An arginine on one of the target's strands stood in the middle of this binding site, with more arginines around it and a loop of small residues to either side. The target was an archease domain-containing protein from Phycisphaerales, possibly just one domain of it, and the binder was a nanobody. All structures and outcomes here were computed, and none was checked by experiment.

Target sequence: MTTHVFRFRFASGVDLAEAESTLHLAILAVEGLFGEARVRMEVSYCMDAPRSALLIDGGSTVGDAVIRIFTAFLTREFGAGAFSVRRVAAATRICQRDRVSSWTAA

Starting nanobody: QVQLAESGGGLVQPGGSLRLSCSASGGTSPIAYMGWYRQAPGKQRELVASIDLGYYGITNYADSVKGRFTISRDNVEKRVYLEMNNLKPEDTAVYYCNAETDDRDYWGQGTQVTVSS

Modelled complex:
Amino acid sequence: MTTHVFRFRFASGVDLAEAESTLHLAILAVEGLFGEARVRMEVSYCMDAPRSALLIDGGSTVGDAVIRIFTAFLTREFGAGAFSVRRVAAATRICQRDRVSSWTAA
Amino acid sequence: QVQLAESGGGLVQPGGSLRLSCSASGGTSPIAYMGWYRQAPGKQRELVASIDLGYYGITNYADSVKGRFTISRDNVEKRVYLEMNNLKPEDTAVYYCNAETDDRDYWGQGTQVTVSS
């Protein structure tokens, strides 16, 4: 399976709950472009609090838009040096290692 | 296939300092993050400090060690250091080096740090 999972990992000064709220704003913006149903079907995310990380699974034009807008919002709010983003393989999706999915549909 | 070699643990008095070192070798996938976790008896393994090996070198520290511990890196040698200052008995644990690639974690054997008066 080709994966489009992106891991956002945050510096100590970033409140992960604020980062999640920022993601919800990005999702809302993209819903305005593509409709709520498409975003809900095509985008999901999960929180990895022990590693101060947030993973987004989005393998479409819609998912790409969420990633790009979220990244821009994070940069404006926290600065480019406050987070990193990397594509990761589906097998490293931390939220699925526990047998119980904790992915949240957009 | 990534192999991690740790050094620098030991016994130290409260208020003392130690420096842990970890080097990575082997493997074919680029290492994205390196860091240190610790596990005290009867407790779960917890993140102590991590560093992203990308351009900005973004770090994250557990609240309990902020201001006392510093993680740093040498990307050329694939090595990270943990400078531990003002050590407290609560820092006593086995410290594990960790390396993350795009698909998995690798762990060192662990090095004991004991802070005792």

Numbering is sequential along each chain, without an antibody scheme. The central arginine was target R86, and its companions included R7, R9 and R51. Each variant was built on the best design so far, called the template. Edited positions always belong to the binder.

## Variant 1: positions 56, 102, 103

The edits were Y to H at position 56 in CDR2, and D to Y at 102 and D to S at 103 in CDR3. Y56 had rested on target A80 and G81, D102 had made a backbone hydrogen bond with target A89, and D103 had grazed A89. With these introduced, the predicted verdict for binding was impairment. No reliable binding arrangement emerged, so the cause was unclear.

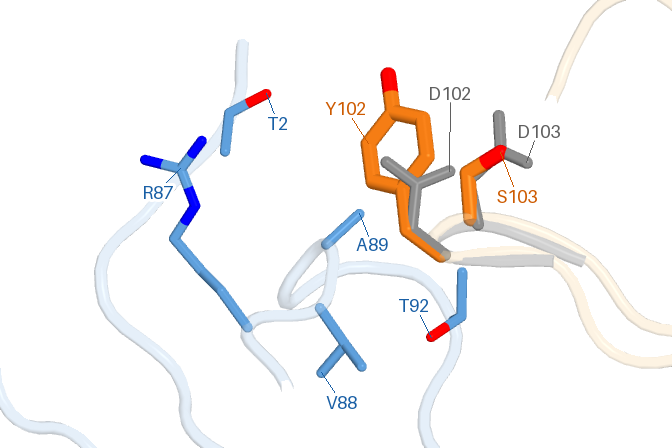
D to Y at 102 and D to S at 103 near target R87, V88 and A89, with old side chains gray, new ones orange and target residues blue. The close-ups each come from a single predicted structure, whose polar contacts are dashed; the text goes by what most predictions agree on, which may be fewer bonds.

## Variant 2: positions 52, 102, 103

This variant changed D to E at position 52 in CDR2, D to N at 102 and D to Y at 103. D52 had hydrogen-bonded to target S84 and formed a salt bridge with R86, while the other aspartates lay by A89. The edits greatly improved predicted affinity and entered the template.

N102 kept the backbone bond and added a hydrogen bond to target R86, and Y103 lay against A89. E52 only brushed S84, but binder E100 picked up a salt bridge with R86. A ring plausibly suited the nonpolar alanine better than a charge did, although no edit was isolated.

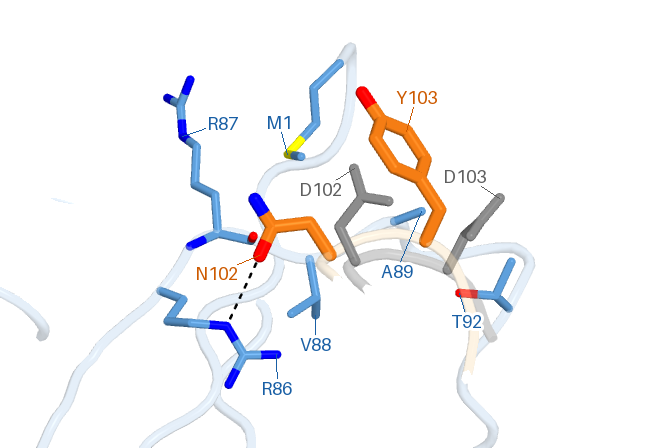
D to N at 102 and D to Y at 103 beside target R86, A89 and T92.

## Variant 3: positions 59, 101

The edits were T to M at position 59 and T to D at 101. T59 had bonded backbone to backbone with target S12, and T101 had lightly touched R86. Set against the template, this was a much weaker predicted binder. M59 kept the backbone bond, but D101 found no lasting partner and binder E100 lost its bridge to R86. The extra acid may have disturbed its neighbour.

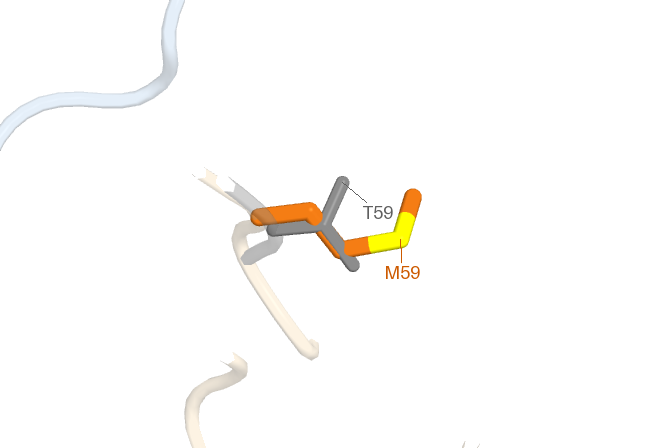
T to M at 59, with no target residue near enough to draw.

## Variant 4: positions 33, 56, 58

Here Y became L at position 33 in CDR1, Y became K at 56 and I became F at 58. Y33 had covered target R9 and S84, hydrogen-bonding to the latter. Y56 had met A80 and G81, and I58 had met A11, G81, F83 and S84. With these applied, binding was expected to fall sharply. The complex could not be modelled reliably, perhaps partly because leucine lacks a flat face to lay against arginine.

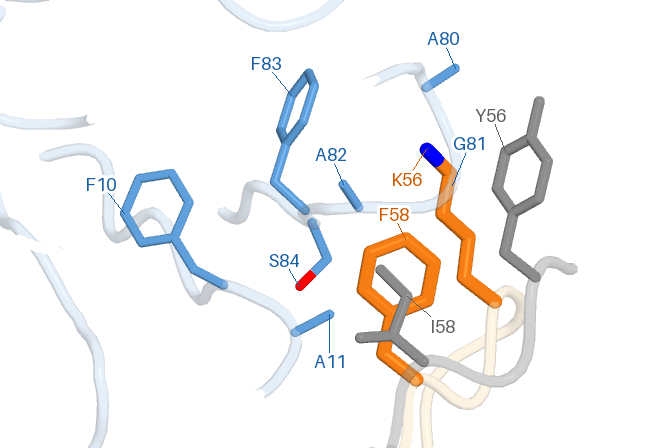
I to F at 58 and Y to K at 56 near target A11, G81 and F83.

## Variant 5: positions 33, 100, 102

The edits were Y to L at position 33, E to W at 100 and N to I at 102. Y33 had lain on target R9 and S84, E100 had bridged R7, R9, R51 and R86, and N102 had bonded to R86 and A89. The computed verdict was severe impairment, without a settled pose. Removing the acid from an arginine cluster was one likely cost.

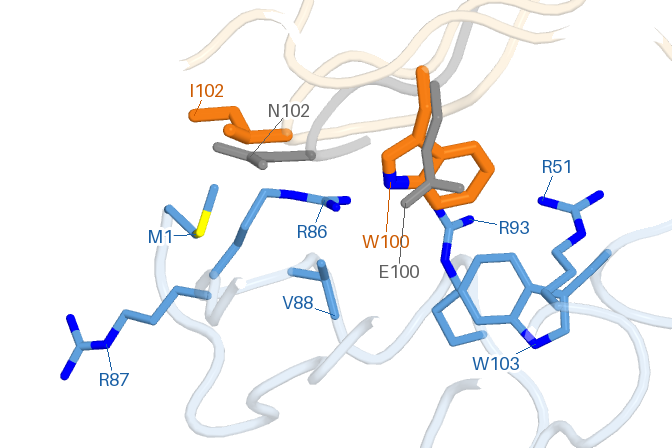
N to I at 102 and E to W at 100, laid onto the template's pose near target R51 and R86.

## Variant 6: positions 33, 105

This variant changed Y to F at position 33 and D to E at 105 in CDR3. Y33 had contacted target R9 and S84, and D105 had paired with R51. The edits improved predicted affinity and were carried forward.

F33 kept the ring contacts without the hydrogen bond, suggesting that the hydroxyl was dispensable. E105 preserved the salt bridge, and binder Y37 went from hydrogen-bonding with target R51 to leaning on it. Neither edit could be credited alone.

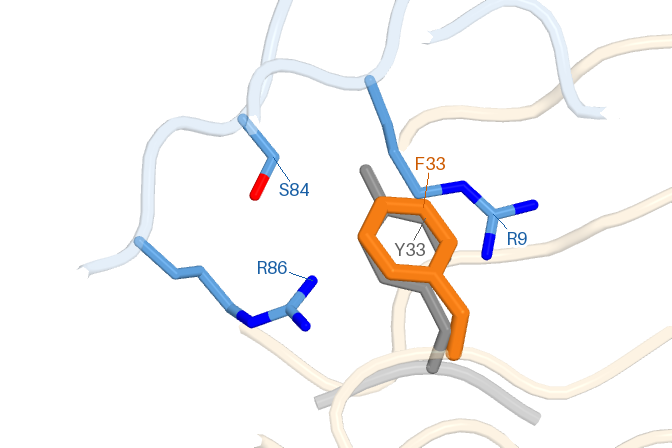
Y to F at 33 among target R9, S84 and R86.

## Variant 7: positions 33, 100, 103

The edits were F to L at position 33, E to D at 100 and Y to W at 103. F33 had covered target R9 and S84, E100 had bridged R7, R9 and R86, and Y103 had met A89 and T92. The variant was modelled as a far weaker binder, with its placement uncertain. Aspartate kept the charge but may have lacked the reach, though the leucine could also have been responsible.

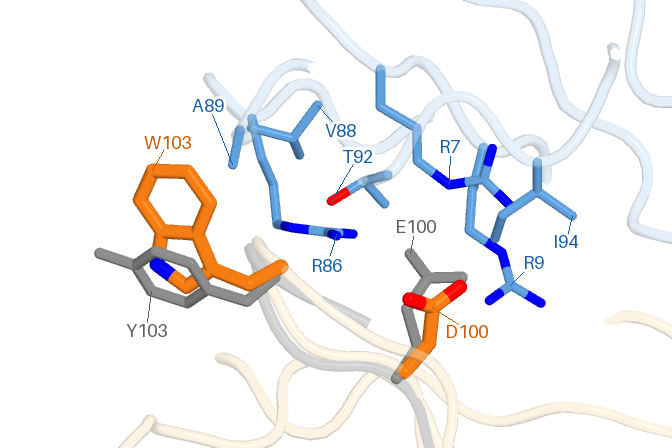
E to D at 100 and Y to W at 103, laid onto the template's pose by target R7, R9, R86 and A89.

## Variant 8: positions 55, 58

In CDR2, Y became E at position 55 and I became M at 58. Y55 had made no lasting contact, while I58 had touched target F10, A11 and F83. With both applied, predicted binding was enhanced, and this became the template.

M58 extended its contacts to target R9 and S84, while binder Y56 left A80 and G81. A long, flexible side chain probably fitted this mostly nonpolar patch well. E55 stayed clear of the target, but its charge might have contributed.

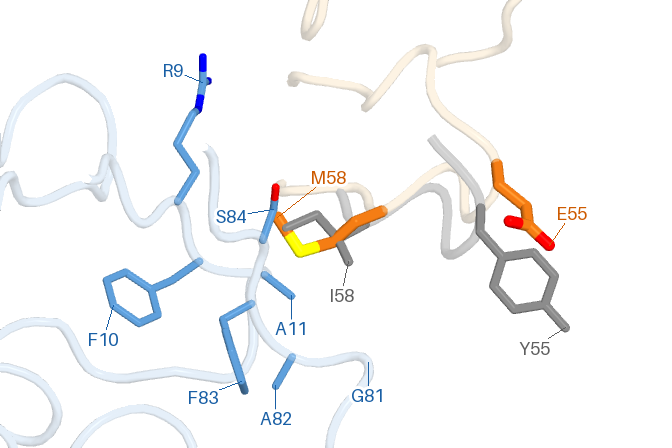
I to M at 58 and Y to E at 55, with target R9, F10, A11 and F83.

## Variant 9: positions 102, 103, 105

The edits were N to F at position 102, Y to S at 103 and E to D at 105. N102 had bonded to target R86 and A89, Y103 had rested on A89, and E105 had paired with R51. The predicted verdict was heavy impairment, and no dependable complex formed. Losing the amide and the tyrosine probably mattered most, since earlier templates had accommodated D105.

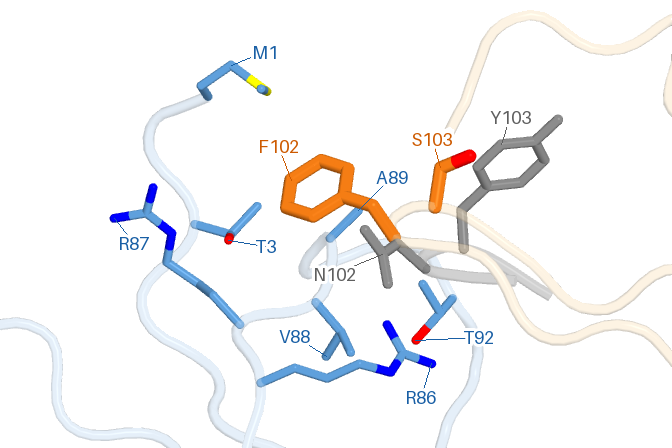
N to F at 102 and Y to S at 103 near target R86 and A89.

## Variant 10: positions 32, 33, 52

This variant changed A to Q at position 32, F to L at 33 and E to Y at 52. A32 had sat against target R86, F33 against R9 and S84, and E52 just at S84. The edits greatly weakened predicted affinity and left the pose unresolved. Crowding by the larger residues was possible, as was the loss of the ring at 33.

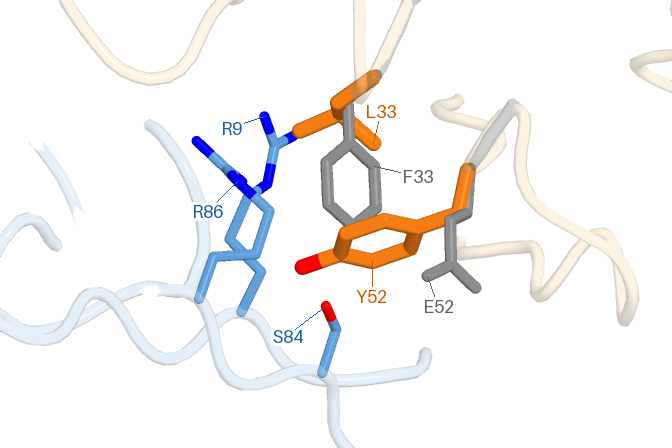
F to L at 33 and E to Y at 52, laid onto the template's pose by target R9, S84 and R86.

## Variant 11: positions 33, 52

The edits were F to L at position 33, which had covered target R9 and S84, and E to P at 52, which had skimmed S84. Against the template, this was a much weaker predicted binder, lacking a credible pose. Proline may have distorted CDR2, but every variant with L33 had lost its pose, which pointed toward a need for the ring.

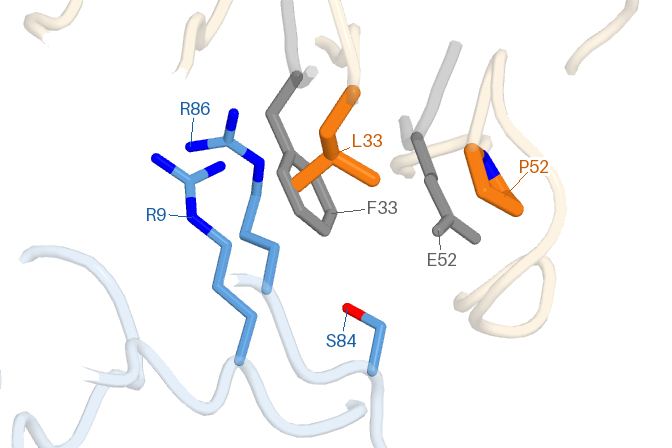
F to L at 33 and E to P at 52 beside target R9, S84 and R86.

## Variant 12: positions 52, 102, 103

Here E became D at position 52, N became E at 102 and Y became D at 103. E52 had skimmed target S84, N102 had bonded to R86 and A89, and Y103 had lain on A89. Binding was expected to drop steeply, and the nanobody could not be placed with confidence. Extra negative charge apparently could not substitute for specific fit, even near arginines.

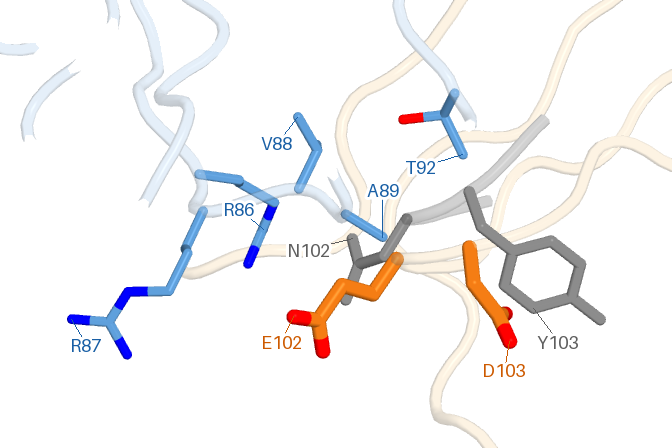
N to E at 102 and Y to D at 103 near target R86, A89 and T92.

## Variant 13: positions 33, 58, 103

The edits were F to Y at position 33, M to V at 58 and Y to D at 103. F33 had met target R9 and S84, M58 had spanned R9 to A11 along with F83 and S84, and Y103 had met A89. The computed verdict was major impairment. Y33 regained its bond to S84, but V58 reached only A11 and D103 merely grazed A90. The smaller side chains likely left too much surface uncovered.

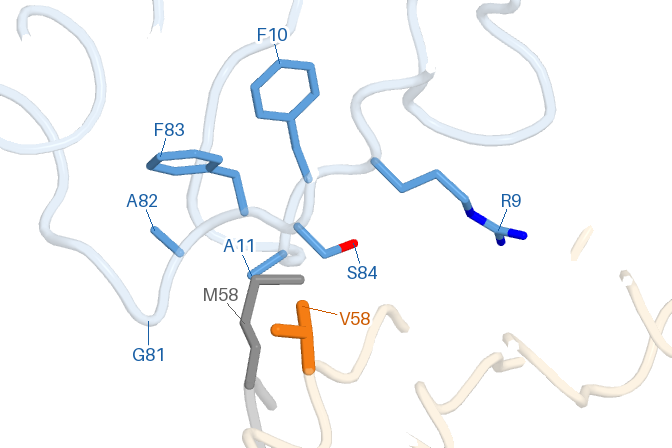
M to V at 58 facing target F10, A11 and F83.

## Variant 14: positions 50, 101, 103

This variant changed S to L at position 50, T to Y at 101 and Y to R at 103. S50 had brushed target R9, the T101 backbone had bonded to R86, and Y103 had rested on A89. The edits strongly weakened predicted affinity, leaving no trustworthy pose. Added bulk, or positive charge brought to a positive site, could have been responsible.

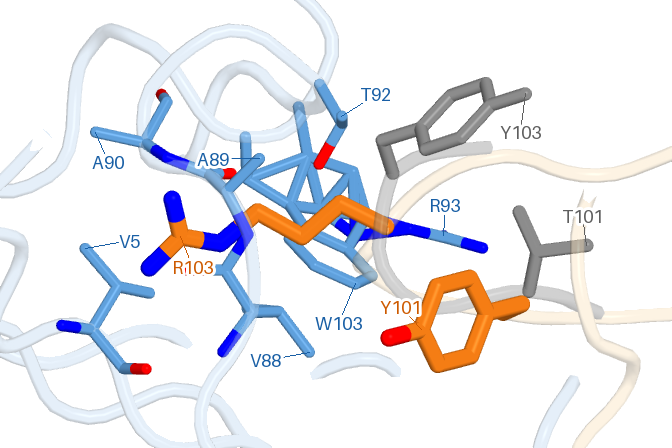
Y to R at 103 and T to Y at 101, laid onto the template's pose near target V88, A89 and T92.

## Variant 15: positions 53, 56, 104

The edits were L to F at position 53, Y to S at 56 and R to A at 104. None of the old residues had held a lasting target contact. This was a stronger predicted binder than the template and replaced it.

F53 and S56 stayed off the target, A104 lightly met T92, and binder E105 added close packing against R51. These small shifts hardly explained the gain, though removing an arginine may have eased repulsion.

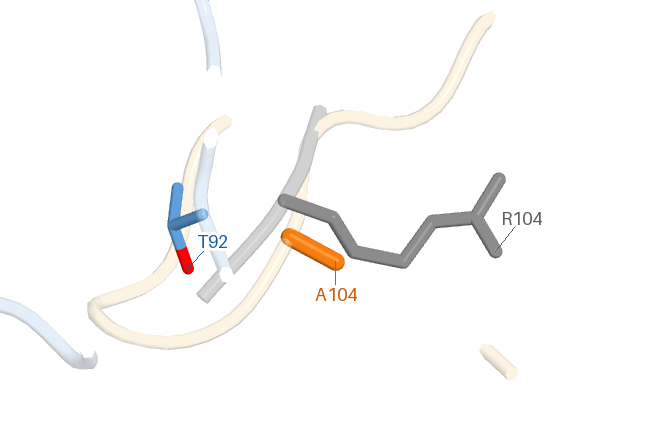
R to A at 104 beside target T92.

## Variant 16: positions 33, 52, 104

Here F became Y at position 33, E became D at 52 and A became R at 104. F33 had covered target R9 and S84, E52 had by then hydrogen-bonded to S84, and A104 had grazed T92. With these applied, predicted binding was reduced.

Y33 bonded to S84 and touched R86, and D52 traded S84 for a salt bridge with R86. R104 found no partner, and binder Y103 lost its backbone bond to T92. The new polar contacts seemingly did not repay those losses.

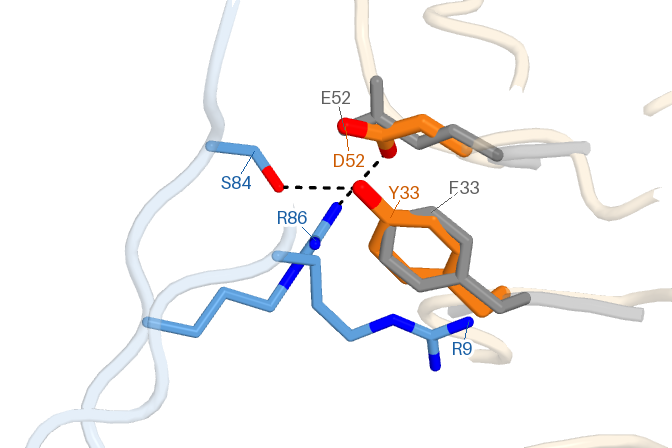
F to Y at 33 and E to D at 52 among target R9, S84 and R86.

## Variant 17: positions 52, 102, 103

The edits were E to Y at position 52, N to S at 102 and Y to N at 103. E52 had bonded to target S84, N102 to R86 and A89, and Y103 had met A89 and T92. The predicted verdict was severe impairment. Y52 only leaned on S84, S102 kept just the backbone bond, and N103 scarcely reached A89 and T92. Binder T101 also let go of R86, suggesting that CDR3 had loosened.

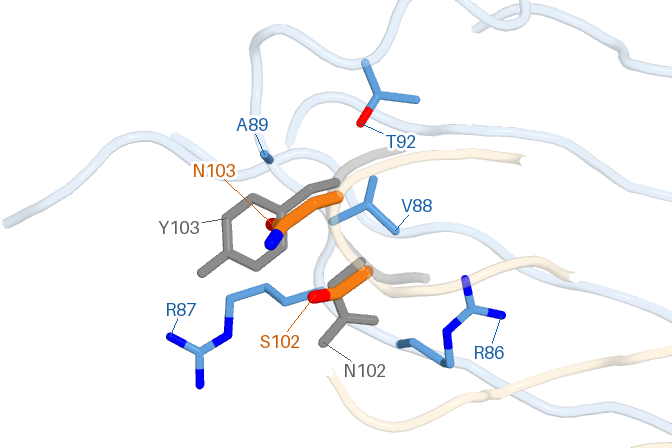
N to S at 102 and Y to N at 103 near target R86, A89 and T92.

## Variant 18: positions 33, 103

This variant changed F to Q at position 33 and Y to F at 103. F33 had lain on target R9 and S84, and Y103 on A89, with a backbone bond to T92. The edits greatly weakened predicted affinity, and no clear pose remained. Losing the ring at 33 seemed the likelier cause, though a role for the hydroxyl at 103 was not excluded.

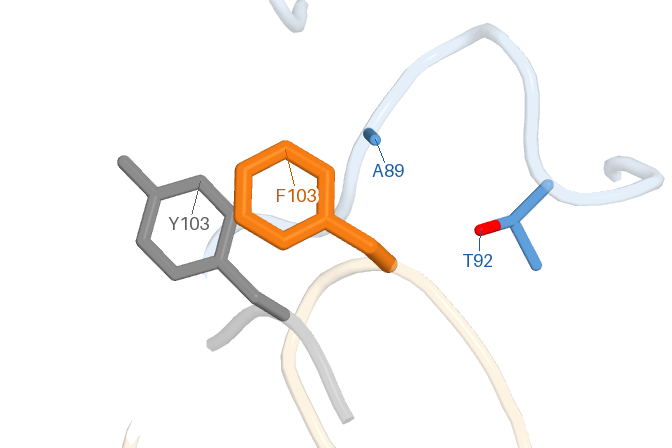
Y to F at 103 by target A89 and T92.

## Variant 19: positions 33, 58

The edits were F to Y at position 33, which had covered target R9 and S84, and M to N at 58, which had met R9, F10, A11 and F83. The variant was modelled as a far weaker binder, without a reliable pose. Because Y33 had supported a pose before, the short, polar asparagine was the main suspect.

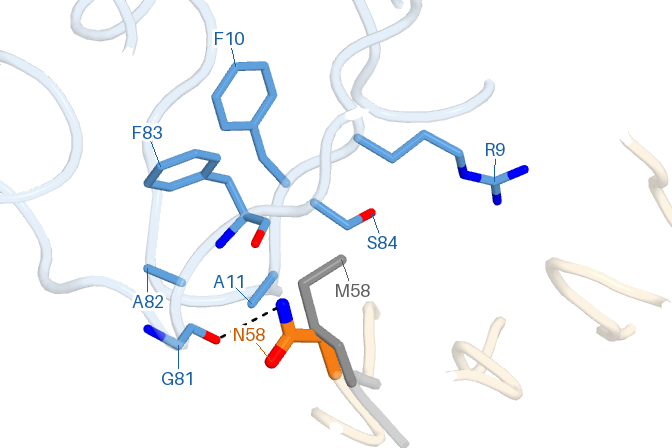
M to N at 58 facing target R9, F10, A11 and F83.

## The resulting design

Variant 15 was the best overall, with a confidently modelled interface and much better predicted binding than the start. It combined the edits of variants 2, 6, 8 and 15.

Final nanobody: QVQLAESGGGLVQPGGSLRLSCSASGGTSPIAFMGWYRQAPGKQRELVASIEFGESGMTNYADSVKGRFTISRDNVEKRVYLEMNNLKPEDTAVYYCNAETNYAEYWGQGTQVTVSS

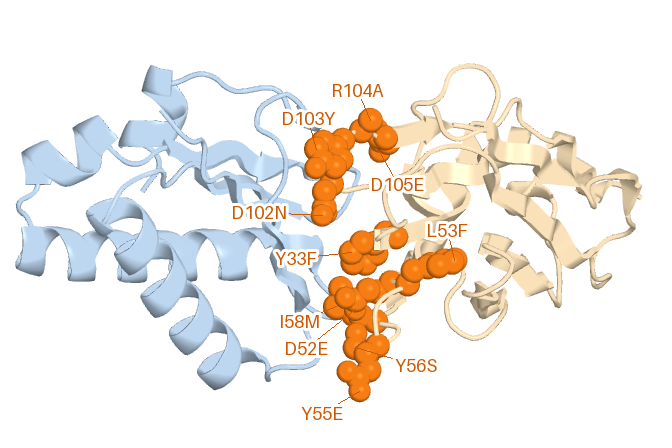
The whole final complex, with the target pale blue, the binder pale orange and side chains that differ from the start as orange spheres.

## What the target wanted

Edits always came in groups, so each preference remained an inference. The predictions favored glutamates facing the arginines, with binder E100 at target R7, R9 and R86, and binder E105 at R51. They favored an aromatic ring at 33, preferably F, over target R9 and S84, and a long nonpolar M at 58 against F10, A11 and F83. Binder E52 supplied a hydrogen bond to target S84, the N102 amide one to R86, and Y103 a ring against A89. Beneath these, binder positions 59 to 61 hydrogen-bonded along target F10 to S12, and the backbone of 101 to 103 held R86, A89 and T92.

The predictions disfavored variants with a non-aromatic residue at 33, a short or polar one at 58, or a replacement for E100, N102 or Y103. They also leaned against arginine at 103 or 104, and against extra acids at 101 to 103, however positive the site looked.